Substitutions in an antibody Fv against an Oceanobacillus helix-turn-helix protein

The target, a helix-turn-helix protein from Oceanobacillus: MSEIGDKLKKLREENGYTPEEIARELHFTKSVVWSYELGKREPSPKHLCQMAQLFGVTVDDILKEEKHKIVIDLQLDKTWEDYKLFVGHMELSKAEVEDAILLIKARRMVKSQTERRLNGSYGRRH

The starting Fv: VH: QITLKESGPTLVKPTQTLTLTCTFSGFSLTGEYQEDSWIRQPPGKALEWLALIDSDDEKYNNPSLKSRLTVTKDTSKNQVVLTMTNMDPVDTATYYCARRDYKDLSEYWGQGTLVTVSS VL: DIQMTQSPSSLSTSVGDRVTITCRASQGVDDELAWYQQKPGKAPKLLIYEASNLQSGVASRFSGSGSGTDFTFTISSLQPEDVATYFCQQKGIDPWTFGQGTKLEIK

This is the structural model for those sequences.
């Protein structure tokens, strides 16, 4: 229901903040942070700007509805052929898509042959 | 449906430690967006907020009393516990526990328990 | 600590009258102000939260207004069951503090 509240919660968690830390950093009460995340209160423009700055995003990034993501596998001809694909203002031909796939495969092959594997964790989910 | 009940001694001698337990009946203490508070009211006087523990396990004590107060939560027993050291006759009051739930904006209070501090 | 000053300390009026109680905070607390009703021997009951929001299940004759330091609680038409003591509480600045209360009676 409140897409802004869900976005704020996601941004807070992605940036590793607790609700307490947000409240302390921005001089909110914790209940205000919770109310914003739950959609029980609409953030003021001032508070939106403060949160955007803290999370390293724009106010537009917080306010924009998250677009539905579609998975397109370029190796599956019928999957991508149902869409018009562009680079800038130029629609790609089938041959151009095939050339791009070959380029990507070639770059991946070179990287996998020479790249040292780095151990590490990437972002926690959930 | 959530209900709250305070339990503990009703008579305490000066210098003793008071331990009060707030027992929740109904749904679990393990939710999000919840605050559990201890509040007291001396006879005929204003309410005084004492301490809070929330669903993130963050604790806040009234600074005027903070060295005397400990609040803890035991989710396996559905209990929030207040411990208050070095009791004095001025601490005679009715003690309440209360919950604010920010998801549904509900608020629940126990019926309170009178604690008398006297020799 | 934030001092909460309520006015008047007691009030006696008639059924059907408009009742107004004020609460002043010693420092600004934005809209983080609640109003409670307490009857003898009972726990407080939340009526108004965030200065002007009516708690679910509370009669519409109760209302609140204000922000910053000056807040007003109103009963539009006093009913016999409204005899109680009324308290404001600020939740904007730790520690949370309460007013001394206003005892409301019917003539």
């Amino acid at each position: 229901m409140s897409e802004i509240g869900d976005k704020l919660k996601k941004l807070r968690e992605e940036n590793g903040y607790t609700p307490e830390e947000i409240a302390r950093e921005l001089h909110f009460t914790k209940s205000v942070v919770w109310s914003y995340e739950l959609g029980k209160r609409e953030p003021s423009p001032k508070h939106l700007c403060q949160m955007a700055q803290l999370f390293g995003v724009t106010v537009d990034d917080i306010l924009k509805e998250e677009k539905h993501k579609i998975v397109i596998d370029l190796q599956l001809d019928k999957t991508w052929e149902d869409y018009k694909l562009f680079v800038g203002h130029m629609e790609l031909s089938k041959a151009e898509v095939e050339d791009a796939i070959l380029l990507i495969k070639a770059r991946r092959m070179v990287k996998s042959q020479t790249e040292r594997r780095l151990n590490g964790s990437y972002g926690r989910r959930h | 449906q959530i209900t709250l009940k305070e339990s503990g001694p009703t008579l305490v001698k000066p210098t003793q430690t008071l331990t009060l337990t707030c027992t929740f009946s109904g749904f679990s203490l393990t939710g999000e967006y919840q605050e559990d508070s201890w509040i007291r009211q001396p006879p005929g006087k204003a309410l005084e907020w004492l301490a809070l523990i929330d669903s993130d396990d963050e604790k806040y004590n009234n600074p005027s009393l903070k060295s005397r107060l400990t609040v803890t939560k035991d989710t396996s027993k559905n209990q929030v516990v207040l411990t208050m050291t070095n009791m004095d006759p001025v601490d005679t009051a009715t003690y309440y526990c209360a919950r604010r739930d920010y998801k549904d904006l509900s608020e629940y209070w126990g019926q309170g328990t009178l604690v008398t501090v006297s020799s | 600590d934030i001092q909460m000053t309520q006015s008047p300390s007691s009030l006696s009026t008639s059924v059907g009258d408009r009742v107004t109680i004020t609460c002043r905070a010693s420092q600004g607390v934005d809209d983080e102000l609640a109003w409670y009703q307490q009857k003898p021997g009972k726990a407080p009951k939340l009526l108004i939260y965030e200065a002007s929001n009516l708690q679910s299940g509370v009669a519409s004759r109760f209302s609140g207004s204000g922000s910053g330091t000056d807040f007003t609680f109103t009963i539009s038409s006093l009913q016999p069951e409204d005899v109680a003591t009324y308290f404001c509480q600020q939740k904007g600045i730790d520690p949370w503090t309460f007013g001394q209360g206003t005892k409301l009676e019917i003539k």

The site was a largely helical surface, with target Trp34 and Leu38 among the charged Lys9, Glu20, Lys30, Glu37 and Arg41. The VH loops covered the hydrophobic pair and met both lysines, while acidic VL residues gathered around Arg41. Every structure and binding effect here was computed, not measured. Binder residues are marked VH or VL and numbered sequentially along each chain, without an antibody numbering scheme.

Step 1. In the VH Tyr33 to Gln variant, predicted recognition of the target was far poorer than in the starting design. This CDR-H1 tyrosine had lain against target Trp34 and Leu38 while hydrogen bonding to Lys9 and Glu37. The variant could not be placed reliably, probably because glutamine offers neither the ring's surface nor its reach.

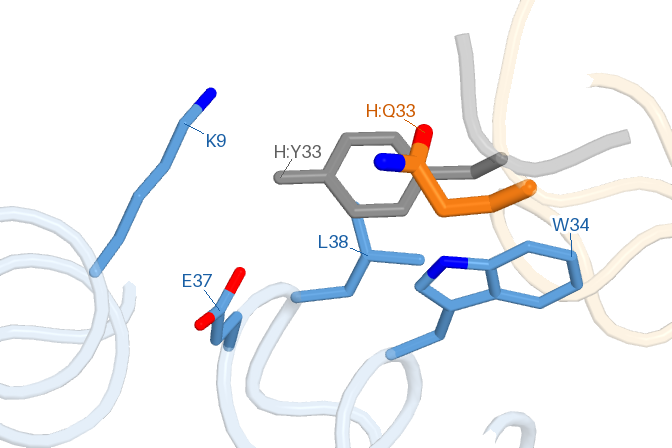
VH Tyr33 to Gln beside target Lys9, Trp34, Glu37 and Leu38, with the old side chain gray, the new one orange and target residues blue. Each close-up shows one of several predicted models, with close polar atoms joined by dashes; the text goes by what most predictions agree on, which may be fewer bonds.

Step 2. With VL Asp31 to Lys engineered in, the Fv was predicted to be an essentially unchanged partner. The CDR-L1 charge reversal removed a salt bridge to target Arg41, and VL Glu50 lost its own as well, so these pairs apparently contributed little net binding. The starting design remained the current lead.

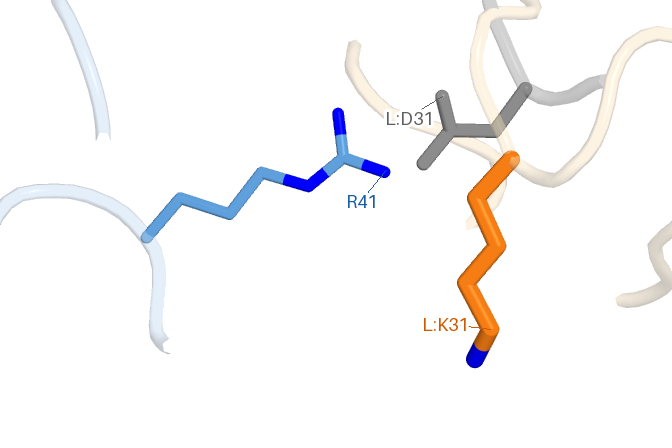
VL Asp31 to Lys beside target Arg41.

Step 3. Consider VH Tyr33 to Gln together with VH Glu58 to Asn in CDR-H2. Relative to the current lead, computed affinity was lowered. The Fv bound in a different pose, with VH Gln33 against target His27 and VH Asn58 hydrogen bonded to target Ser44. These contacts seemingly could not replace those of the tyrosine.

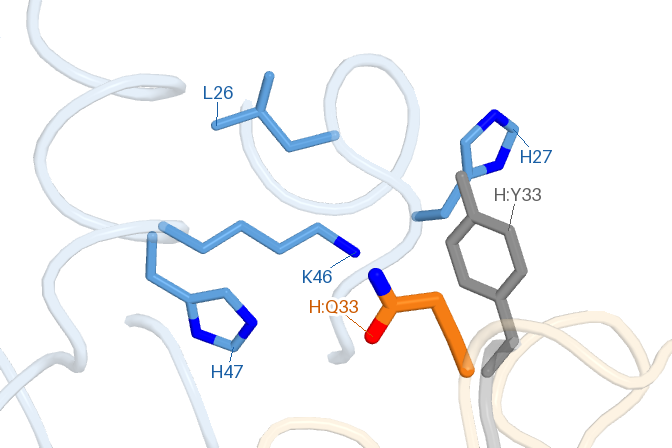
VH Tyr33 to Gln, with the old binder superposed on the new pose, near target Leu26, His27, Lys46 and His47.

Step 4. Our model suggested that VH Gln34 to Ile with VH Glu58 to Asn hindered recognition. Either side chain at VH 34 only grazed target Trp34. VH Asn58 still rested on target Glu20, now without the charge repulsion. That looked favorable, so the contacts did not explain the loss.

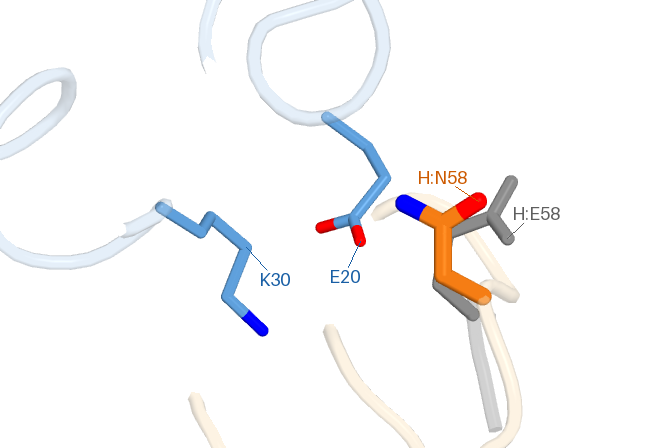
VH Glu58 to Asn beside target Glu20 and Lys30.

Step 5. In the variant combining VH Tyr33 to Lys and VH Gln34 to Phe, modelled recognition was poorer than in the current lead. The lysine kept the packing against target Trp34 and Leu38 but lost the hydrogen bonds to Lys9 and Glu37, while the phenylalanine stayed peripheral. The missing bonds and a positive charge near target Lys9 were plausible causes, though neither substitution was tested alone.

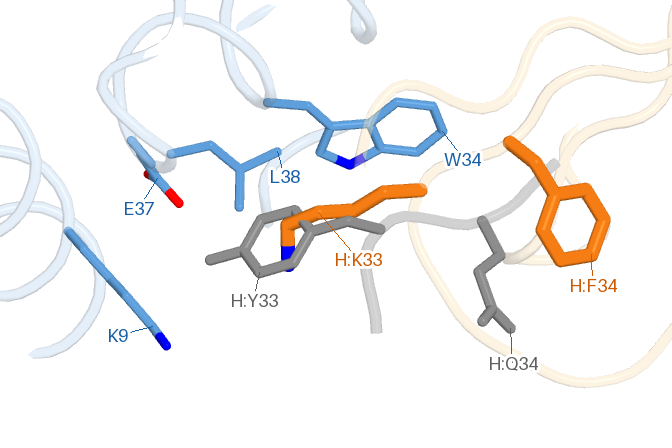
VH Tyr33 to Lys and VH Gln34 to Phe with target Lys9, Trp34, Glu37 and Leu38.

Step 6. Engineering in VH Asp54 to Ser gave the target what was predicted to be a looser partner. This CDR-H2 position still touched target Trp34, but its salt bridge to Lys30 became a hydrogen bond. New hydrogen bonds from VL Glu32 to target Thr29 and Ser31 did not compensate, suggesting that Lys30 preferred a full negative charge here.

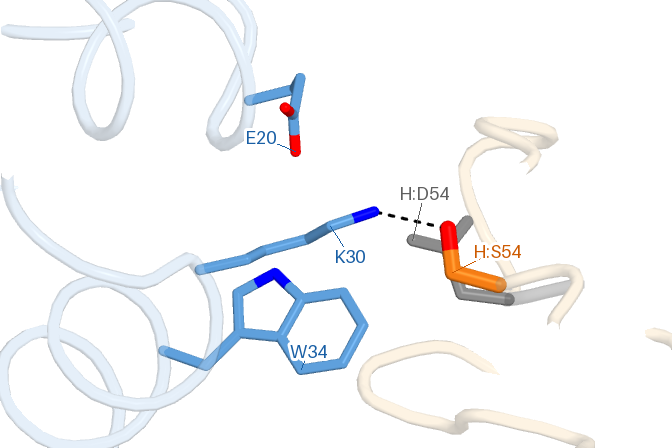
VH Asp54 to Ser with target Glu20, Lys30 and Trp34.

Step 7. Take VH Tyr33 to Ile with VL Asp31 to Gln. Predicted affinity fell far below that of the current lead, and no dependable pose emerged. Since VL 31 had tolerated lysine, suspicion fell on the isoleucine, whose short, branched side chain cannot form hydrogen bonds.

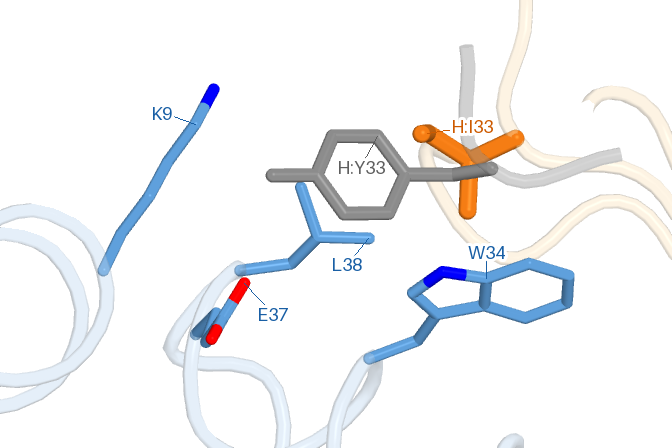
VH Tyr33 to Ile with target Lys9, Trp34, Glu37 and Leu38.

Step 8. The model suggested that VH Tyr60 to Arg enhanced recognition. Neither residue at this CDR-H2 position made a lasting contact with the target, so the effect was presumably indirect. VH Glu58 gained a salt bridge to target Lys30, and VH Asp54 no longer sat close to target Glu20. A positive charge may have helped arrange this very acidic loop. The variant became the current lead.

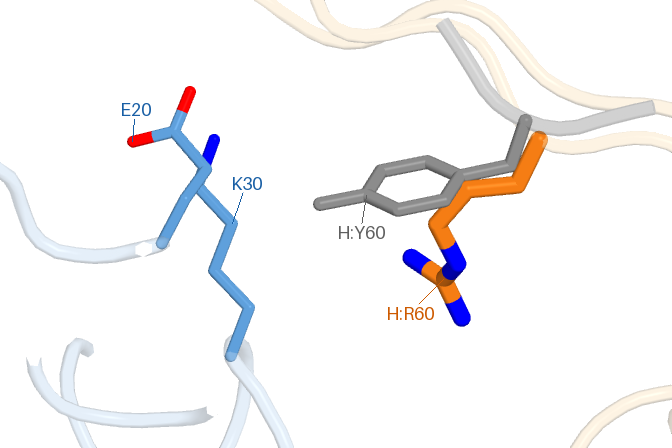
VH Tyr60 to Arg with target Glu20 and Lys30.

Step 9. In the variant with VL Asp31 to Ser and VL Gly92 to Leu, computed recognition was poorer than in the current lead. The serine gave up the salt bridge to target Arg41, and the leucine in CDR-L3 merely brushed target Phe28 and Thr29. It may have cost the loop glycine's conformational freedom for little return.

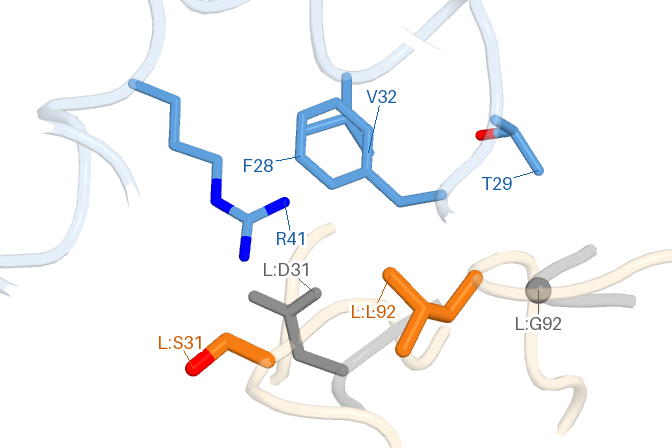
VL Gly92 to Leu and VL Asp31 to Ser with target Phe28, Thr29, Val32 and Arg41.

Step 10. With VL Gly92 to Leu and VL Ile93 to Tyr built in, the Fv was expected to be a much looser partner. The leucine settled against target Thr29, while VL 93 stayed off the interface. The contacts did not account for so large a drop, though two bulkier neighbors might have strained CDR-L3.

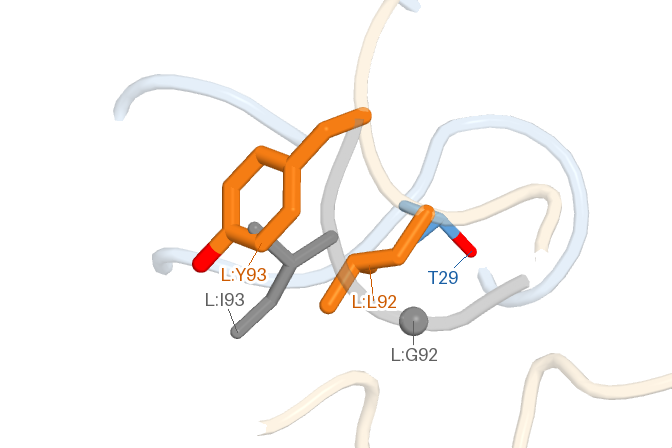
VL Gly92 to Leu and VL Ile93 to Tyr with target Thr29.

Step 11. Consider VH Glu35 to Gln paired with VL Gly92 to Leu. Modelled affinity was lowered relative to the current lead. The CDR-H1 glutamine lay against target Trp34 as the glutamate had, and the leucine hardly reached Thr29. The contacts revealed no cause, but every variant carrying this leucine had lost ground.

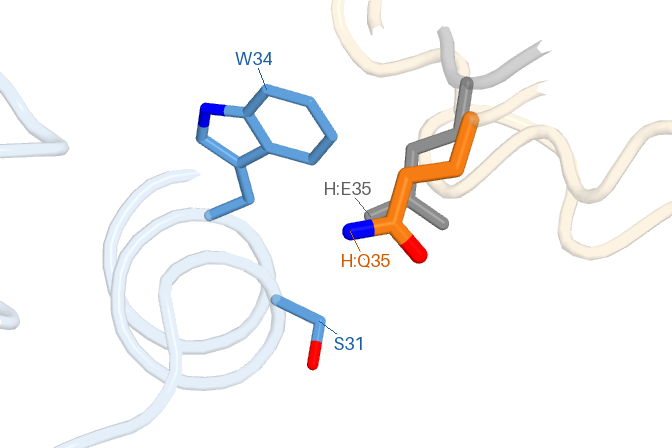
VH Glu35 to Gln with target Ser31 and Trp34.

Step 12. Our model indicated that VH Glu35 to Gln with VL Asp30 to Glu greatly hindered recognition. Contact with target Trp34 persisted, and VL 30 in CDR-L1 engaged nothing steadily before or after. The charge on VH Glu35 may have mattered in a way the contacts did not show.

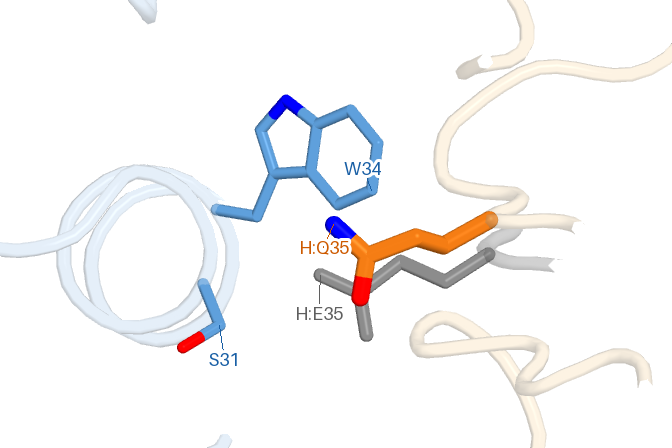
VH Glu35 to Gln beside target Ser31 and Trp34.

Step 13. In the variant with VH Glu58 to Asp and VH Lys103 to Ala, predicted recognition about equalled that of the current lead. The shorter acid still bridged to target Lys30 and touched Glu20, with the like charges no longer close. In CDR-H3, the hydrogen bond to target Lys40 survived, as expected of a backbone interaction. The pair was not adopted.

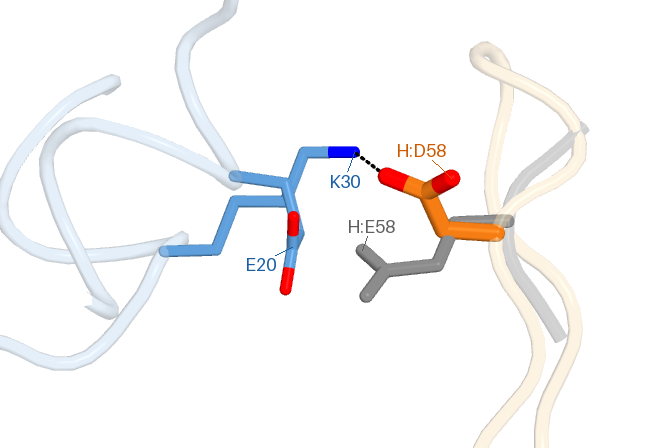
VH Glu58 to Asp with target Glu20 and Lys30.

Step 14. When VH Glu58 to Asp and VL Glu32 to Met were engineered in, the Fv was predicted to be a tighter partner. The aspartate kept the glutamate's contacts, including its closeness to the charge of target Glu20. In CDR-L1, the methionine traded a salt bridge to target Arg41 for packing against target Val32. Covering a nonpolar side chain may be worth more than an exposed ion pair, although the methionine was never tested alone. Both substitutions joined VH Arg60 in the current lead.

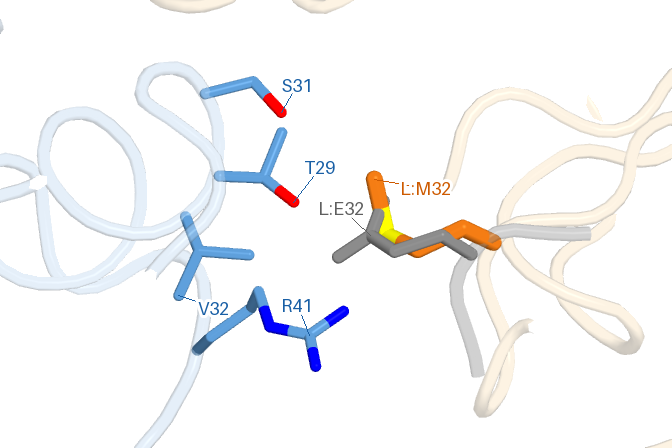
VL Glu32 to Met with target Thr29, Ser31, Val32 and Arg41.

Step 15. Take VL Met32 to Tyr with VL Ile93 to Tyr. Against the current lead, computed affinity was lowered. VL Tyr32 still covered target Val32, and VL 93 again made no stable contact. No lost interaction explained the result, though a rigid ring may fit less well than flexible methionine.

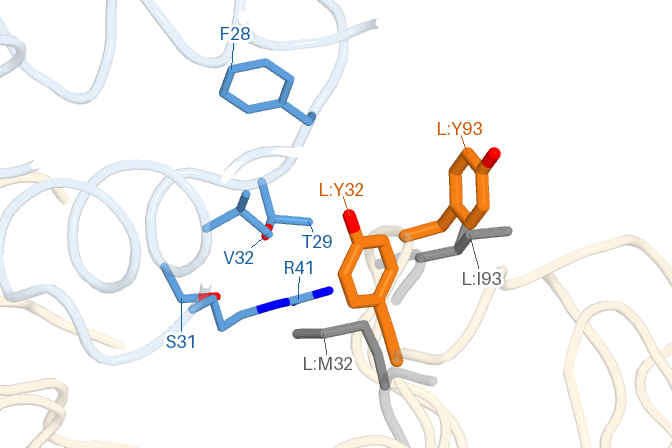
VL Met32 to Tyr and VL Ile93 to Tyr with target Phe28, Thr29, Ser31, Val32 and Arg41.

Step 16. The model suggested that VH Asp104 to Gly with VL Met32 to Tyr hindered recognition. The tyrosine reached target Arg41 as well as Val32, while VH 104 remained out of contact. Either the ring fitted poorly despite its extra contact or the glycine may have loosened CDR-H3, and the pair could not distinguish these possibilities.

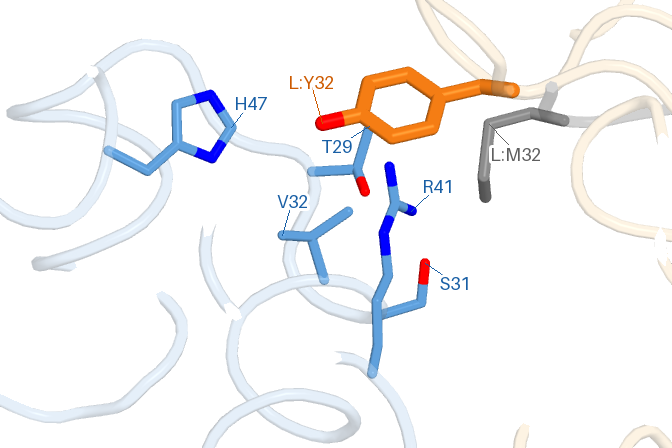
VL Met32 to Tyr with target Thr29, Ser31, Val32, Arg41 and His47.

Step 17. In the VL Asp30 to Glu variant, predicted recognition was about equal to that of the current lead, which was retained. The longer acid just grazed target His47. Its neutrality here pointed toward VH Gln35 as the liability in step 12, although the background had since changed.

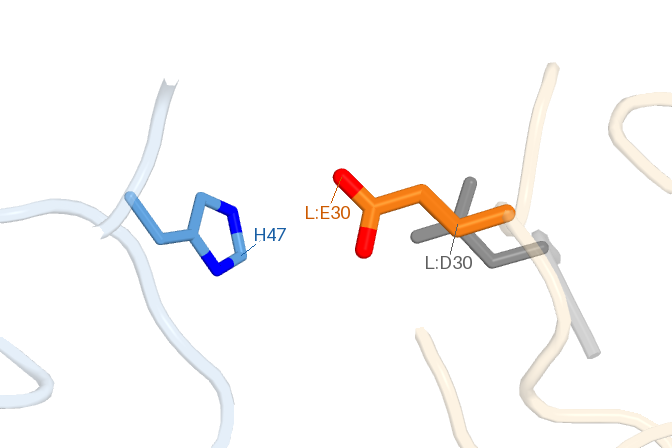
VL Asp30 to Glu with target His47.

The best design was the one from step 14: VH: QITLKESGPTLVKPTQTLTLTCTFSGFSLTGEYQEDSWIRQPPGKALEWLALIDSDDDKRNNPSLKSRLTVTKDTSKNQVVLTMTNMDPVDTATYYCARRDYKDLSEYWGQGTLVTVSS VL: DIQMTQSPSSLSTSVGDRVTITCRASQGVDDMLAWYQQKPGKAPKLLIYEASNLQSGVASRFSGSGSGTDFTFTISSLQPEDVATYFCQQKGIDPWTFGQGTKLEIK

It carried VH Glu58 to Asp, VH Tyr60 to Arg and VL Glu32 to Met. Its predicted binding was far better than that of the starting Fv, with moderate confidence in the modelled interface.

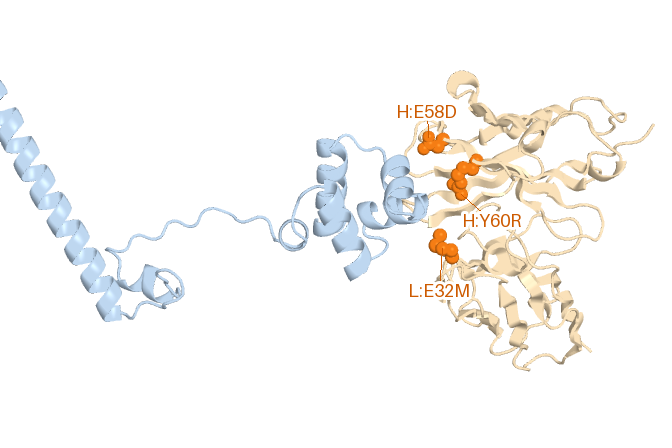
The final complex, with the target pale blue, the binder pale orange and the side chains that differ from the start as orange spheres.

For this target, the predictions favor a tyrosine at VH 33, able both to cover target Trp34 and Leu38 and to hydrogen bond to Lys9. VH Glu35 and VH Tyr102 complete the packing around the tryptophan, though the latter was never varied. Target Lys30 is best met by acids at VH 54, 56 and 58, supported indirectly by arginine at VH 60. Methionine at VL 32 appears to suit target Val32, whereas the salt bridges to Arg41 and the side chain of VH 103 seem more negotiable. The predictions argue against putting Gln, Lys or Ile at VH 33 or Ser at VH 54. On the weaker evidence of paired substitutions, they also argue against neutralizing VH Glu35 or VH 58, placing tyrosine at VL 32, and adding bulk at VL 92 and 93.